Fitting an antibody Fv to a Tupanvirus autophagy-related protein

A surface that mixes charged and hydrophobic side chains poses a double problem for a binder. Covering nonpolar groups is favorable, but it can strip water from neighboring charges, a cost that must be repaid with well-placed partners. The site considered here, on an autophagy-related protein from Tupanvirus, was such a surface.

The target sequence was: MNKNKLTLGEKCIQIYPNKIPIIVNLKNINVTNFNNKFLVENDIEMSYVLVIIRRKIRIAHNESLCMFIGNNLVDSPDLVSTFYSKYKNQNDGCLHITVCKQNIFGK

The starting antibody Fv was: VH: QVQLQESGPGLVKPSETLSLTCTVSGSSLSYYAFHWVRQPPGKGLEGLGVIFAGILEEYNSALMSRVTISKDNSKSQVSLKMSSLTAADTAVYYCARSSLLSNDQVWGQGTTVTVSS VL: DIQMTQSPSSLSASLGDRVTISCSASQGDSDYFNWYQQKPDGTVKLLIYYASKLASGVPSRFSGSGSGTDYTLTISSLQPEDIATYYCQQDDFDLWTFGGGTKLEIK

A model of the two together, with the target as the first chain:
């Protein structure tokens, strides 16, 4: 174990111990200069993360977004902390979320 | 109804760390963005940073600039820490709440910080 | 590095006058462009958001226009309570960037 190297998640938690480090991956959504790294409070619902993402990426107002963690659709109002405990990436200590448009399955 | 009140030291020495607190009444901290803005004497407004409803966006690392913004939901407080103070940091410091779902804003009255030996 | 150039820096006008204040962004195609009023006592409030929409409780004599890099605030008939300094601002998700301000005085 390399004790002198902290992952992104470990650095964030060392400075902000009550926050959840999140990495957001946009799938088939083109946004210039998207900063995909966030720290969220442990009491925030997953749905609110999507509210933030919509603001940042300026998609068409009539397009729906979906969130995934791996292959699992996020369709519940559970807290980010609940998903972090279950799905955090062990290599970087962050929760990886994929955001895509609802109609990505074809038209 | 919603009120924001800044508080902190009036006088701080160079090289020290400034700590300011914004106390929020009549509102929860959740689902809002909180900004810190300062105004040096005779000068314009200058944004210092934001905390988005529990989200702090940081490039590559949490080891960024001399400014740190945090919140404490149990105390209904948003905080600013600023290290390595100089006389150029003398200003009135404001906190402001904005909504991500609407465009209403609430500003504090400001608190004066003087950086002097 | 976005810079906001606001003009004029100061303005003296009579009651009932039409007042125009200009702001240019060095870069930007963000729709999140705001105007603020700061009263002499230091009180700050939002006047215009999304370039042209009036904030709640703002008199209809205030209007905003523009897009891209060039924006304008207009007061159609100057009132005594409009003595203030006016700021343009671009909301860039991570940071509010303000113009230099326009101090408005009434003769």
């Amino acid at each position: 174990m390399n004790k002198n190297k902290l992952t992104l998640g470990e650095k964030c938690i060392q400075i902000y111990p009550n926050k959840i480090p999140i990495i957001v991956n946009l799938k088939n959504i083109n946004v210039t200069n998207f900063n995909n790294k966030f720290l969220v409070e442990n009491d925030i619902e997953m749905s609110y993360v999507l509210v933030i993402i919509r603001r940042k990426i300026r998609i068409a107002h009539n397009e729906s977004l979906c969130m995934f963690i791996g292959n699992n659709l996020v369709d519940s109002p559970d807290l980010v902390s609940t998903f972090y405990s279950k799905y955090k990436n062990q290599n970087d200590g962050c929760l990886h979320i994929t955001v895509c448009k609802q109609n990505i399955f074809g038209k | 109804q919603v009120q924001l009140q800044e508080s902190g030291p009036g006088l701080v020495k160079p090289s020290e760390t400034l700590s300011l607190t914004c106390t929020v009444s009549g509102s929860s901290l959740s689902y809002y963005a909180f900004h810190w803005v300062r105004q040096p004497p005779g000068k314009g407004l200058e944004g210092l940073g934001v905390i988005f409803a529990g989200i702090l966006e940081e490039y590559n690392s949490a080891l960024m600039s001399r400014v740190t913004i945090s919140k404490d939901n149990s105390k209904s407080q948003v905080s600013l820490k600023m290290s390595s103070l100089t006389a150029a940091d003398t200003a009135v410091y404001y906190c402001a709440r904005s909504s991500l779902l609407s465009n209403d804003q609430v500003w504090g009255q400001g608190t004066t910080v003087t950086v002097s030996s | 590095d976005i810079q906001m150039t606001q003009s004029p820096s100061s303005l003296s006008a009579s009651l009932g006058d039409r007042v125009t204040i200009s702001c240019s962004a060095s870069q930007g195609d963000s729709d999140y462009f705001n105007w603020y009023q700061q009263k002499p006592d230091g009180t700050v409030k939002l006047l215009i958001y999304y370039a042209s929409k009036l904030a709640s409780g703002v008199p209809s004599r205030f209007s905003g226009s523009g897009s891209g890099t060039d924006y304008t605030l207009t007061i159609s008939s100057l009132q005594p309570e409009d003595i203030a300094t006016y700021y343009c601002q671009q909301d860039d998700f991570d940071l509010w960037t303000f113009g230099g301000g326009t101090k408005l005085e009434i003769k």

All structures and binding outcomes were computed predictions, and none was measured. Each mutant was made from, and compared with, the best design up to that point, termed the parent. Residues were numbered sequentially along each chain, not by an antibody convention.

The first mutant had asparagine in place of heavy-chain Ser30 and serine in place of light-chain Asp31. Neither original residue had assignable contacts, since the starting design could not be placed reliably on the target. Predicted affinity improved, and this mutant became the parent. Heavy-chain Asn30 rested against target Ile44, while light-chain Ser31 touched target Ala60 and His61 and hydrogen-bonded to the histidine's backbone and side chain. These contacts may have settled the pose, although neither change could be credited separately.

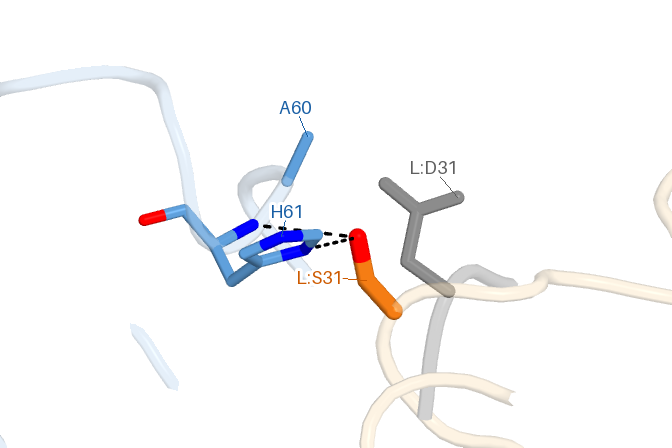
Serine in place of light-chain Asp31 near target Ala60 and His61, with the earlier binder overlaid on the new pose (old side chain gray, new orange, target residues blue). Here and below, any dashes link polar atoms that lie close in one sampled model; some don't hold up in repeat predictions, and the text doesn't count them.

The second mutant carried glutamate in place of light-chain Asp29, which formed a salt bridge with target Arg58, and leucine in place of light-chain Phe93, which lay against target Arg55 and Lys56. The predicted binding outlook was strongly negative, and the parent was kept. No reliable pose emerged, so the longer acid, the missing ring or both could have been responsible.

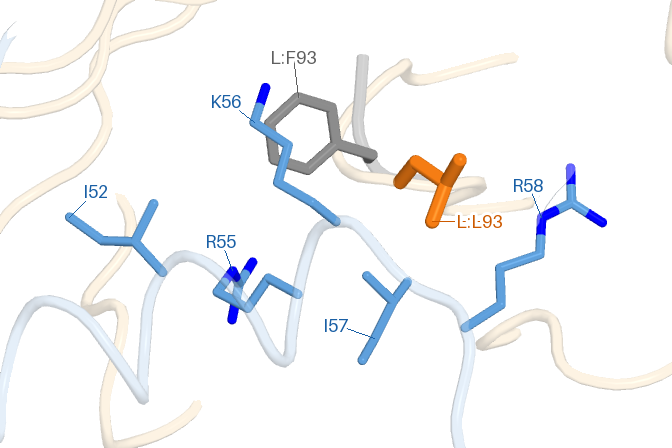
Leucine in place of light-chain Phe93, with target Ile52 and Arg55 through Arg58.

Next came asparagine in place of heavy-chain Phe52 and aspartate in place of heavy-chain Ile55. Both original residues touched target Ile52, and the isoleucine also reached target Val40. The prediction was that binding fell sharply, and the changes were discarded. The complex could no longer be modelled with confidence, plausibly because polar groups made poor partners for this hydrophobic patch.

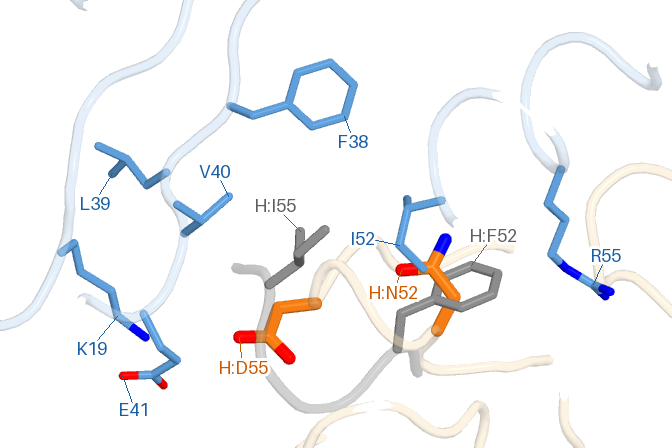
Asparagine and aspartate in place of heavy-chain Phe52 and Ile55, overlaid on the parent's pose near target Phe38, Val40 and Ile52.

Glycine was then put in place of light-chain Asp91, which formed a salt bridge with target Arg55 and a hydrogen bond from its backbone to target Arg58. This yielded a binder expected to grip less firmly than the parent, and it was set aside. Its pose was uncertain; lost charge and added flexibility were both possible causes.

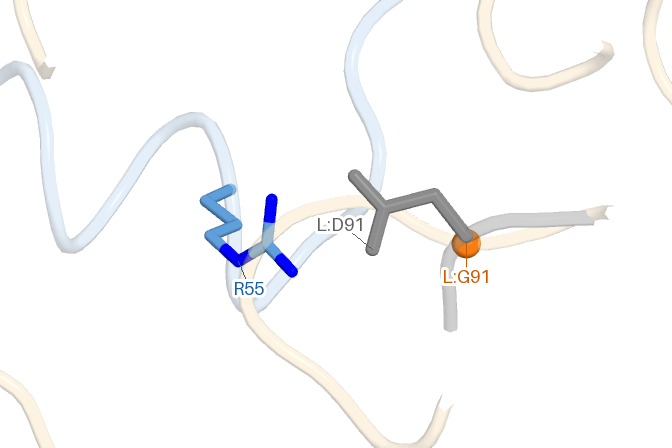
Glycine in place of light-chain Asp91, overlaid on the parent's pose beside target Arg55.

Another mutant had glutamate in place of the same light-chain Asp91, the partner of target Arg55 and Arg58. Predicted affinity was roughly maintained, and the parent stayed. Glutamate preserved both interactions, suggesting that the position tolerated a longer acid. New heavy-chain contacts with target Lys37, Phe38 and Lys56 brought no evident benefit.

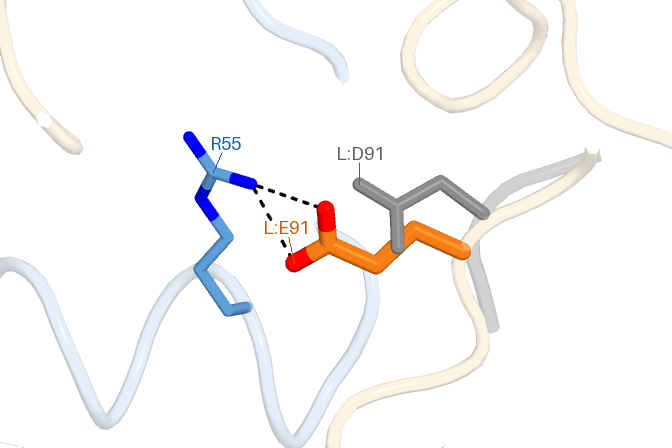
Glutamate in place of light-chain Asp91, beside target Arg55.

Serine was also tried in place of light-chain Asp91, between those two target arginines. The computed outlook for binding was negative, and aspartate was retained. Serine kept the backbone bond to target Arg58 but made no salt bridge, and light-chain Phe93 lost contact with target Arg55. Together, the three substitutions pointed to negative charge as the useful property here.

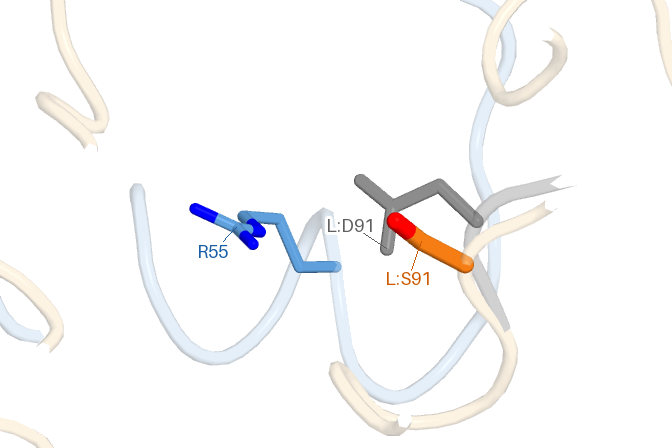
Serine in place of light-chain Asp91, beside target Arg55.

The following mutant combined lysine in place of heavy-chain Asn30, which touched target Ile44, with phenylalanine in place of light-chain Tyr32, which lay against target Arg58 and hydrogen-bonded to the backbone of target Ile59. Binding was predicted to be essentially flat, and neither change was adopted. The lysine touched target Asp43 and bonded to its backbone, and heavy-chain Glu57 reached target Phe38 and Lys56. Phenylalanine kept the arginine contact without the hydrogen bond, so the hydroxyl seemed dispensable, unless the other gains masked its loss.

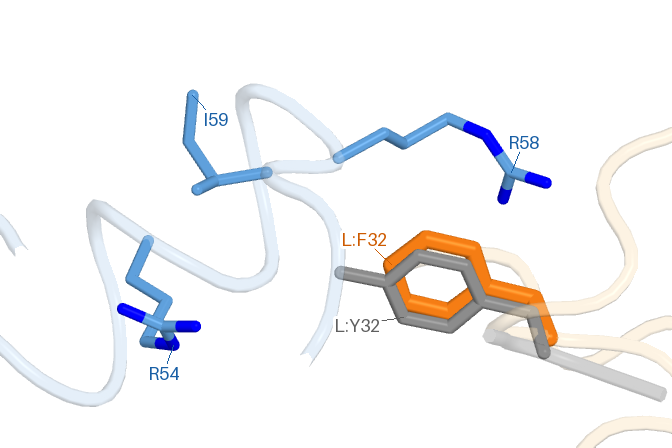
Phenylalanine in place of light-chain Tyr32, with target Arg54, Arg58 and Ile59.

Valine was next placed alone at light-chain Tyr32, the residue contacting target Arg58 and Ile59. The resulting binder was predicted to hold the target far less firmly than the parent and was dropped. No dependable pose was found. Given the tolerance of phenylalanine, a short, branched side chain probably could not replace a broad ring against the arginine.

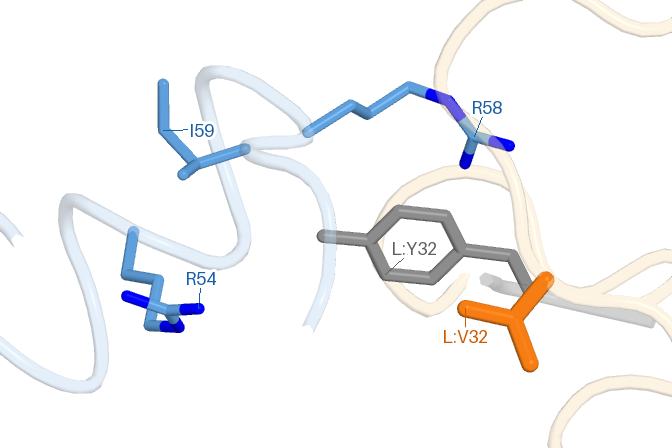
Valine in place of light-chain Tyr32, overlaid on the parent's pose near target Arg54, Arg58 and Ile59.

Proline in place of heavy-chain Ala53 was paired with arginine in place of heavy-chain Leu56. The alanine only grazed target Tyr48, whereas the leucine lay against target Leu39 and shared a backbone hydrogen bond with it. Modelled affinity worsened greatly, and the parent stood. The mutant could not be positioned reliably. Proline may have distorted the loop, or arginine may have suited the target strand poorly.

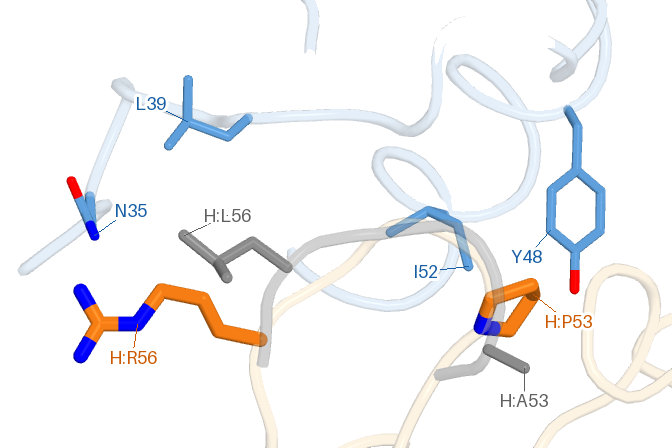
Proline and arginine in place of heavy-chain Ala53 and Leu56, overlaid on the parent's pose near target Leu39 and Tyr48.

Glutamate was then introduced in place of heavy-chain Ser98, which had no persistent contact with the target. The predicted binding outlook was strongly positive, and the mutant became the parent. Heavy-chain Glu98 formed a salt bridge with target Arg55, whose guanidinium group can engage more than one carboxylate. This pairing probably drove the gain, although other contacts shifted. Heavy-chain Asn30 reached target Glu41 and Asp43, and heavy-chain Phe52 exchanged target Ile52 for Lys56. Heavy-chain Leu100 parted from target Arg55, and light-chain Asp92 lost its salt bridge with target Arg58.

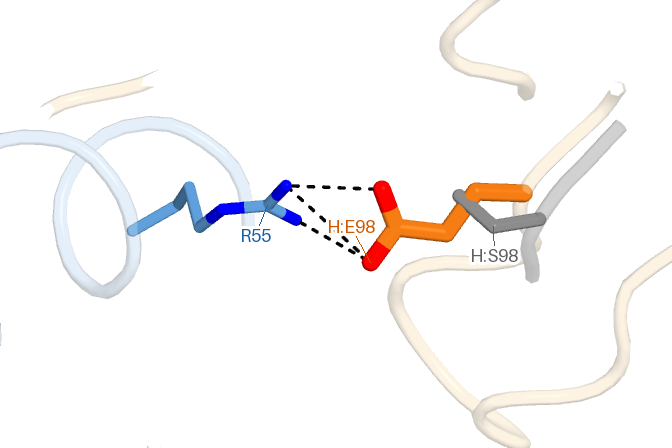
Glutamate in place of heavy-chain Ser98, beside target Arg55.

The next mutant had alanine in place of heavy-chain Gly54, which shared a backbone hydrogen bond with target Glu41, and glycine in place of light-chain Phe93, which by then lay against target Arg58. The prediction was that binding rose, and both changes were carried forward. Alanine kept the backbone bond and added contacts with target Ile44 and Tyr48, while glycine merely brushed target Arg55 and Arg58. Heavy-chain Phe52 and Leu100 regained their lost contacts and light-chain Gln90 bonded to target Arg58, though heavy-chain residues 30 to 32 lost hydrogen bonds. Burial of the new methyl group was a plausible benefit, but neither change was tested alone.

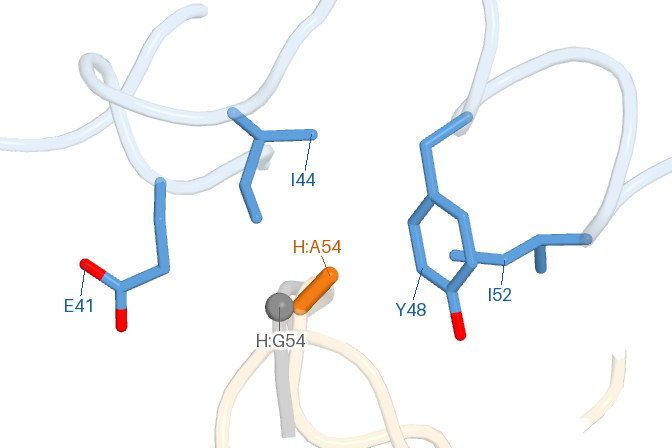
Alanine in place of heavy-chain Gly54, with target Glu41, Ile44, Tyr48 and Ile52.

Tyrosine in place of heavy-chain Leu100 was combined with serine in place of heavy-chain Leu101. Both leucines touched target Val51, and the first also met target Ile52 and Arg55. This gave a binder expected to grip less firmly than the parent, so the leucines stayed. Tyrosine traded target Arg55 for Tyr48, serine made no lasting contact, and light-chain Tyr32 also lost touch with that arginine. Poorer hydrophobic coverage of the target helix was a likely cause.

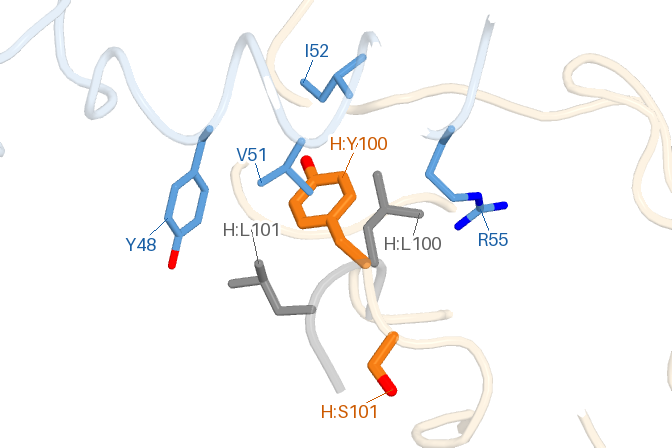
Tyrosine and serine in place of heavy-chain Leu100 and Leu101, with target Tyr48, Val51, Ile52 and Arg55.

Tryptophan was then put in place of both heavy-chain Glu98 and light-chain Tyr32. The glutamate paired with target Arg55, and the tyrosine touched target Arg55, Arg58 and Ile59, bonding to the isoleucine's backbone. Predicted affinity worsened, and the parent was kept. Heavy-chain Trp98 lay against target Arg55 without balancing its charge, while light-chain Trp32 kept its neighbors but bonded to the backbone of target Arg58 instead. The lost salt bridge seemed the likelier cause, though the effects were not separated.

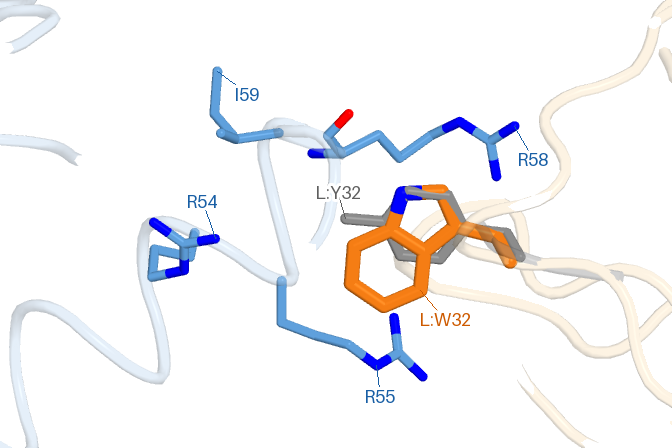
Tryptophan in place of light-chain Tyr32, with target Arg54, Arg55, Arg58 and Ile59.

Another mutant carried lysine in place of heavy-chain Ala54, which contacted target Glu41, Ile44 and Tyr48, and aspartate in place of light-chain Ser31, which contacted target Ala60 and His61. The computed binding outlook was strongly negative, and both were rejected. Aspartate preserved the serine's contacts. Lysine kept the backbone bond and formed a salt bridge with target Asp43, but left target Ile44 and Tyr48. Heavy-chain Tyr31 lost target Ile44 and Glu45, and heavy-chain Glu57 lost its salt bridge with target Lys56, suggesting that the long side chain had displaced its neighbors.

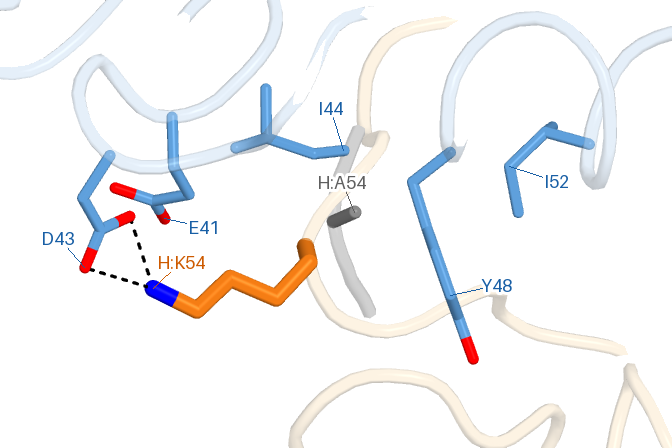
Lysine in place of heavy-chain Ala54 in the double mutant, with target Glu41, Asp43, Ile44 and Tyr48.

Tryptophan in place of heavy-chain Tyr59, which grazed target Lys37, was tested with serine in place of light-chain Tyr50, which rested on target His61. Binding was predicted to go down, and the parent remained. Tryptophan spread across target Leu8, Cys12, Pro21 and Lys37 through Leu39, and serine hydrogen-bonded to target His61. However, light-chain Ser31 lost target Ala60 and its bond to the histidine's side chain, and light-chain Tyr32 lost target Arg55. The light-chain losses may have outweighed the broader heavy-chain contact.

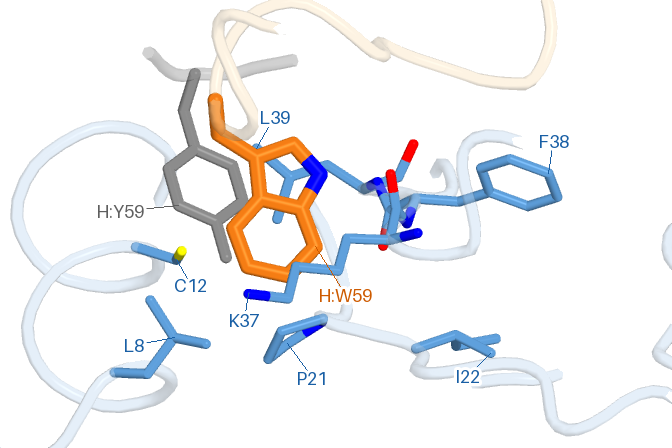
Tryptophan in place of heavy-chain Tyr59, with target Leu8, Cys12, Pro21 and Lys37 through Leu39.

Lysine was also tried by itself in place of heavy-chain Ala54, the neighbor of target Glu41, Ile44 and Tyr48. It yielded a binder predicted to grip far less firmly than the parent and was not adopted. This time lysine retained all those neighbors while pairing with target Asp43, and heavy-chain Glu58 and Tyr59 gained contacts. Yet heavy-chain Tyr31 again lost target Ile44 and Glu45, along with a hydrogen bond to target Tyr48. Lysine alone thus sufficed for a large predicted loss, possibly by crowding out that heavy-chain tyrosine.

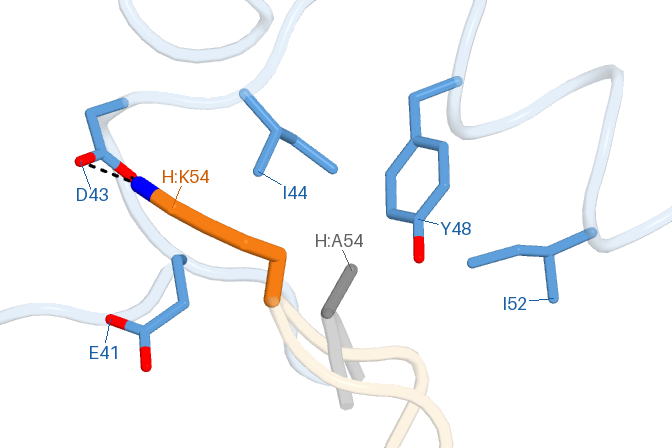
Lysine alone in place of heavy-chain Ala54, with target Glu41, Asp43, Ile44 and Tyr48.

The best design overall therefore carried heavy-chain Asn30, Ala54 and Glu98 with light-chain Ser31 and Gly93. It had a confidently modelled interface and was predicted to bind far better than the start.

Its sequence was: VH: QVQLQESGPGLVKPSETLSLTCTVSGSSLNYYAFHWVRQPPGKGLEGLGVIFAAILEEYNSALMSRVTISKDNSKSQVSLKMSSLTAADTAVYYCARESLLSNDQVWGQGTTVTVSS VL: DIQMTQSPSSLSASLGDRVTISCSASQGDSSYFNWYQQKPDGTVKLLIYYASKLASGVPSRFSGSGSGTDYTLTISSLQPEDIATYYCQQDDGDLWTFGGGTKLEIK

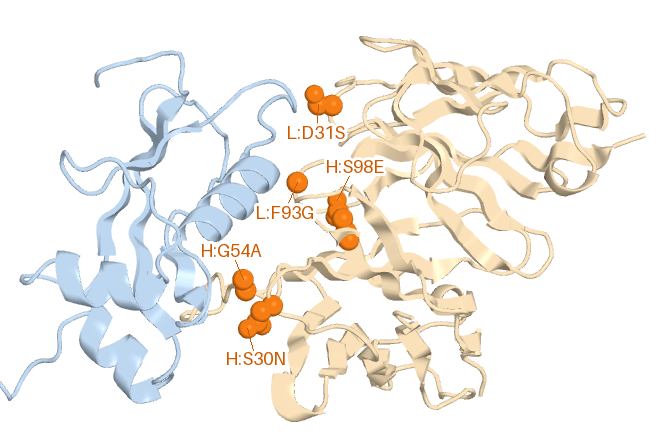
The final complex, with the target pale blue, the binder pale orange and the side chains that differ from the start as orange spheres.

The predictions favored a binder that met the target's basic residues with acids: heavy-chain Glu98 and aspartate or glutamate at light-chain position 91 for target Arg55, with heavy-chain Glu57 and light-chain Asp94, neither of them varied, facing target Lys56. They favored hydrophobic heavy-chain residues at positions 52, 55, 100 and 101 around target Val51 and Ile52, and backbone pairing of heavy-chain Leu56 and a small Ala54 with target Leu39 and Glu41. On the light chain, an aromatic ring at position 32 suited target Arg58, while Ser31 and Tyr50 met target His61. They disfavored removing the acids at target Arg55, shrinking that ring, making the hydrophobic contacts polar, or placing lysine at heavy-chain position 54, where an added salt bridge did not compensate for the apparent disturbance of its neighbors.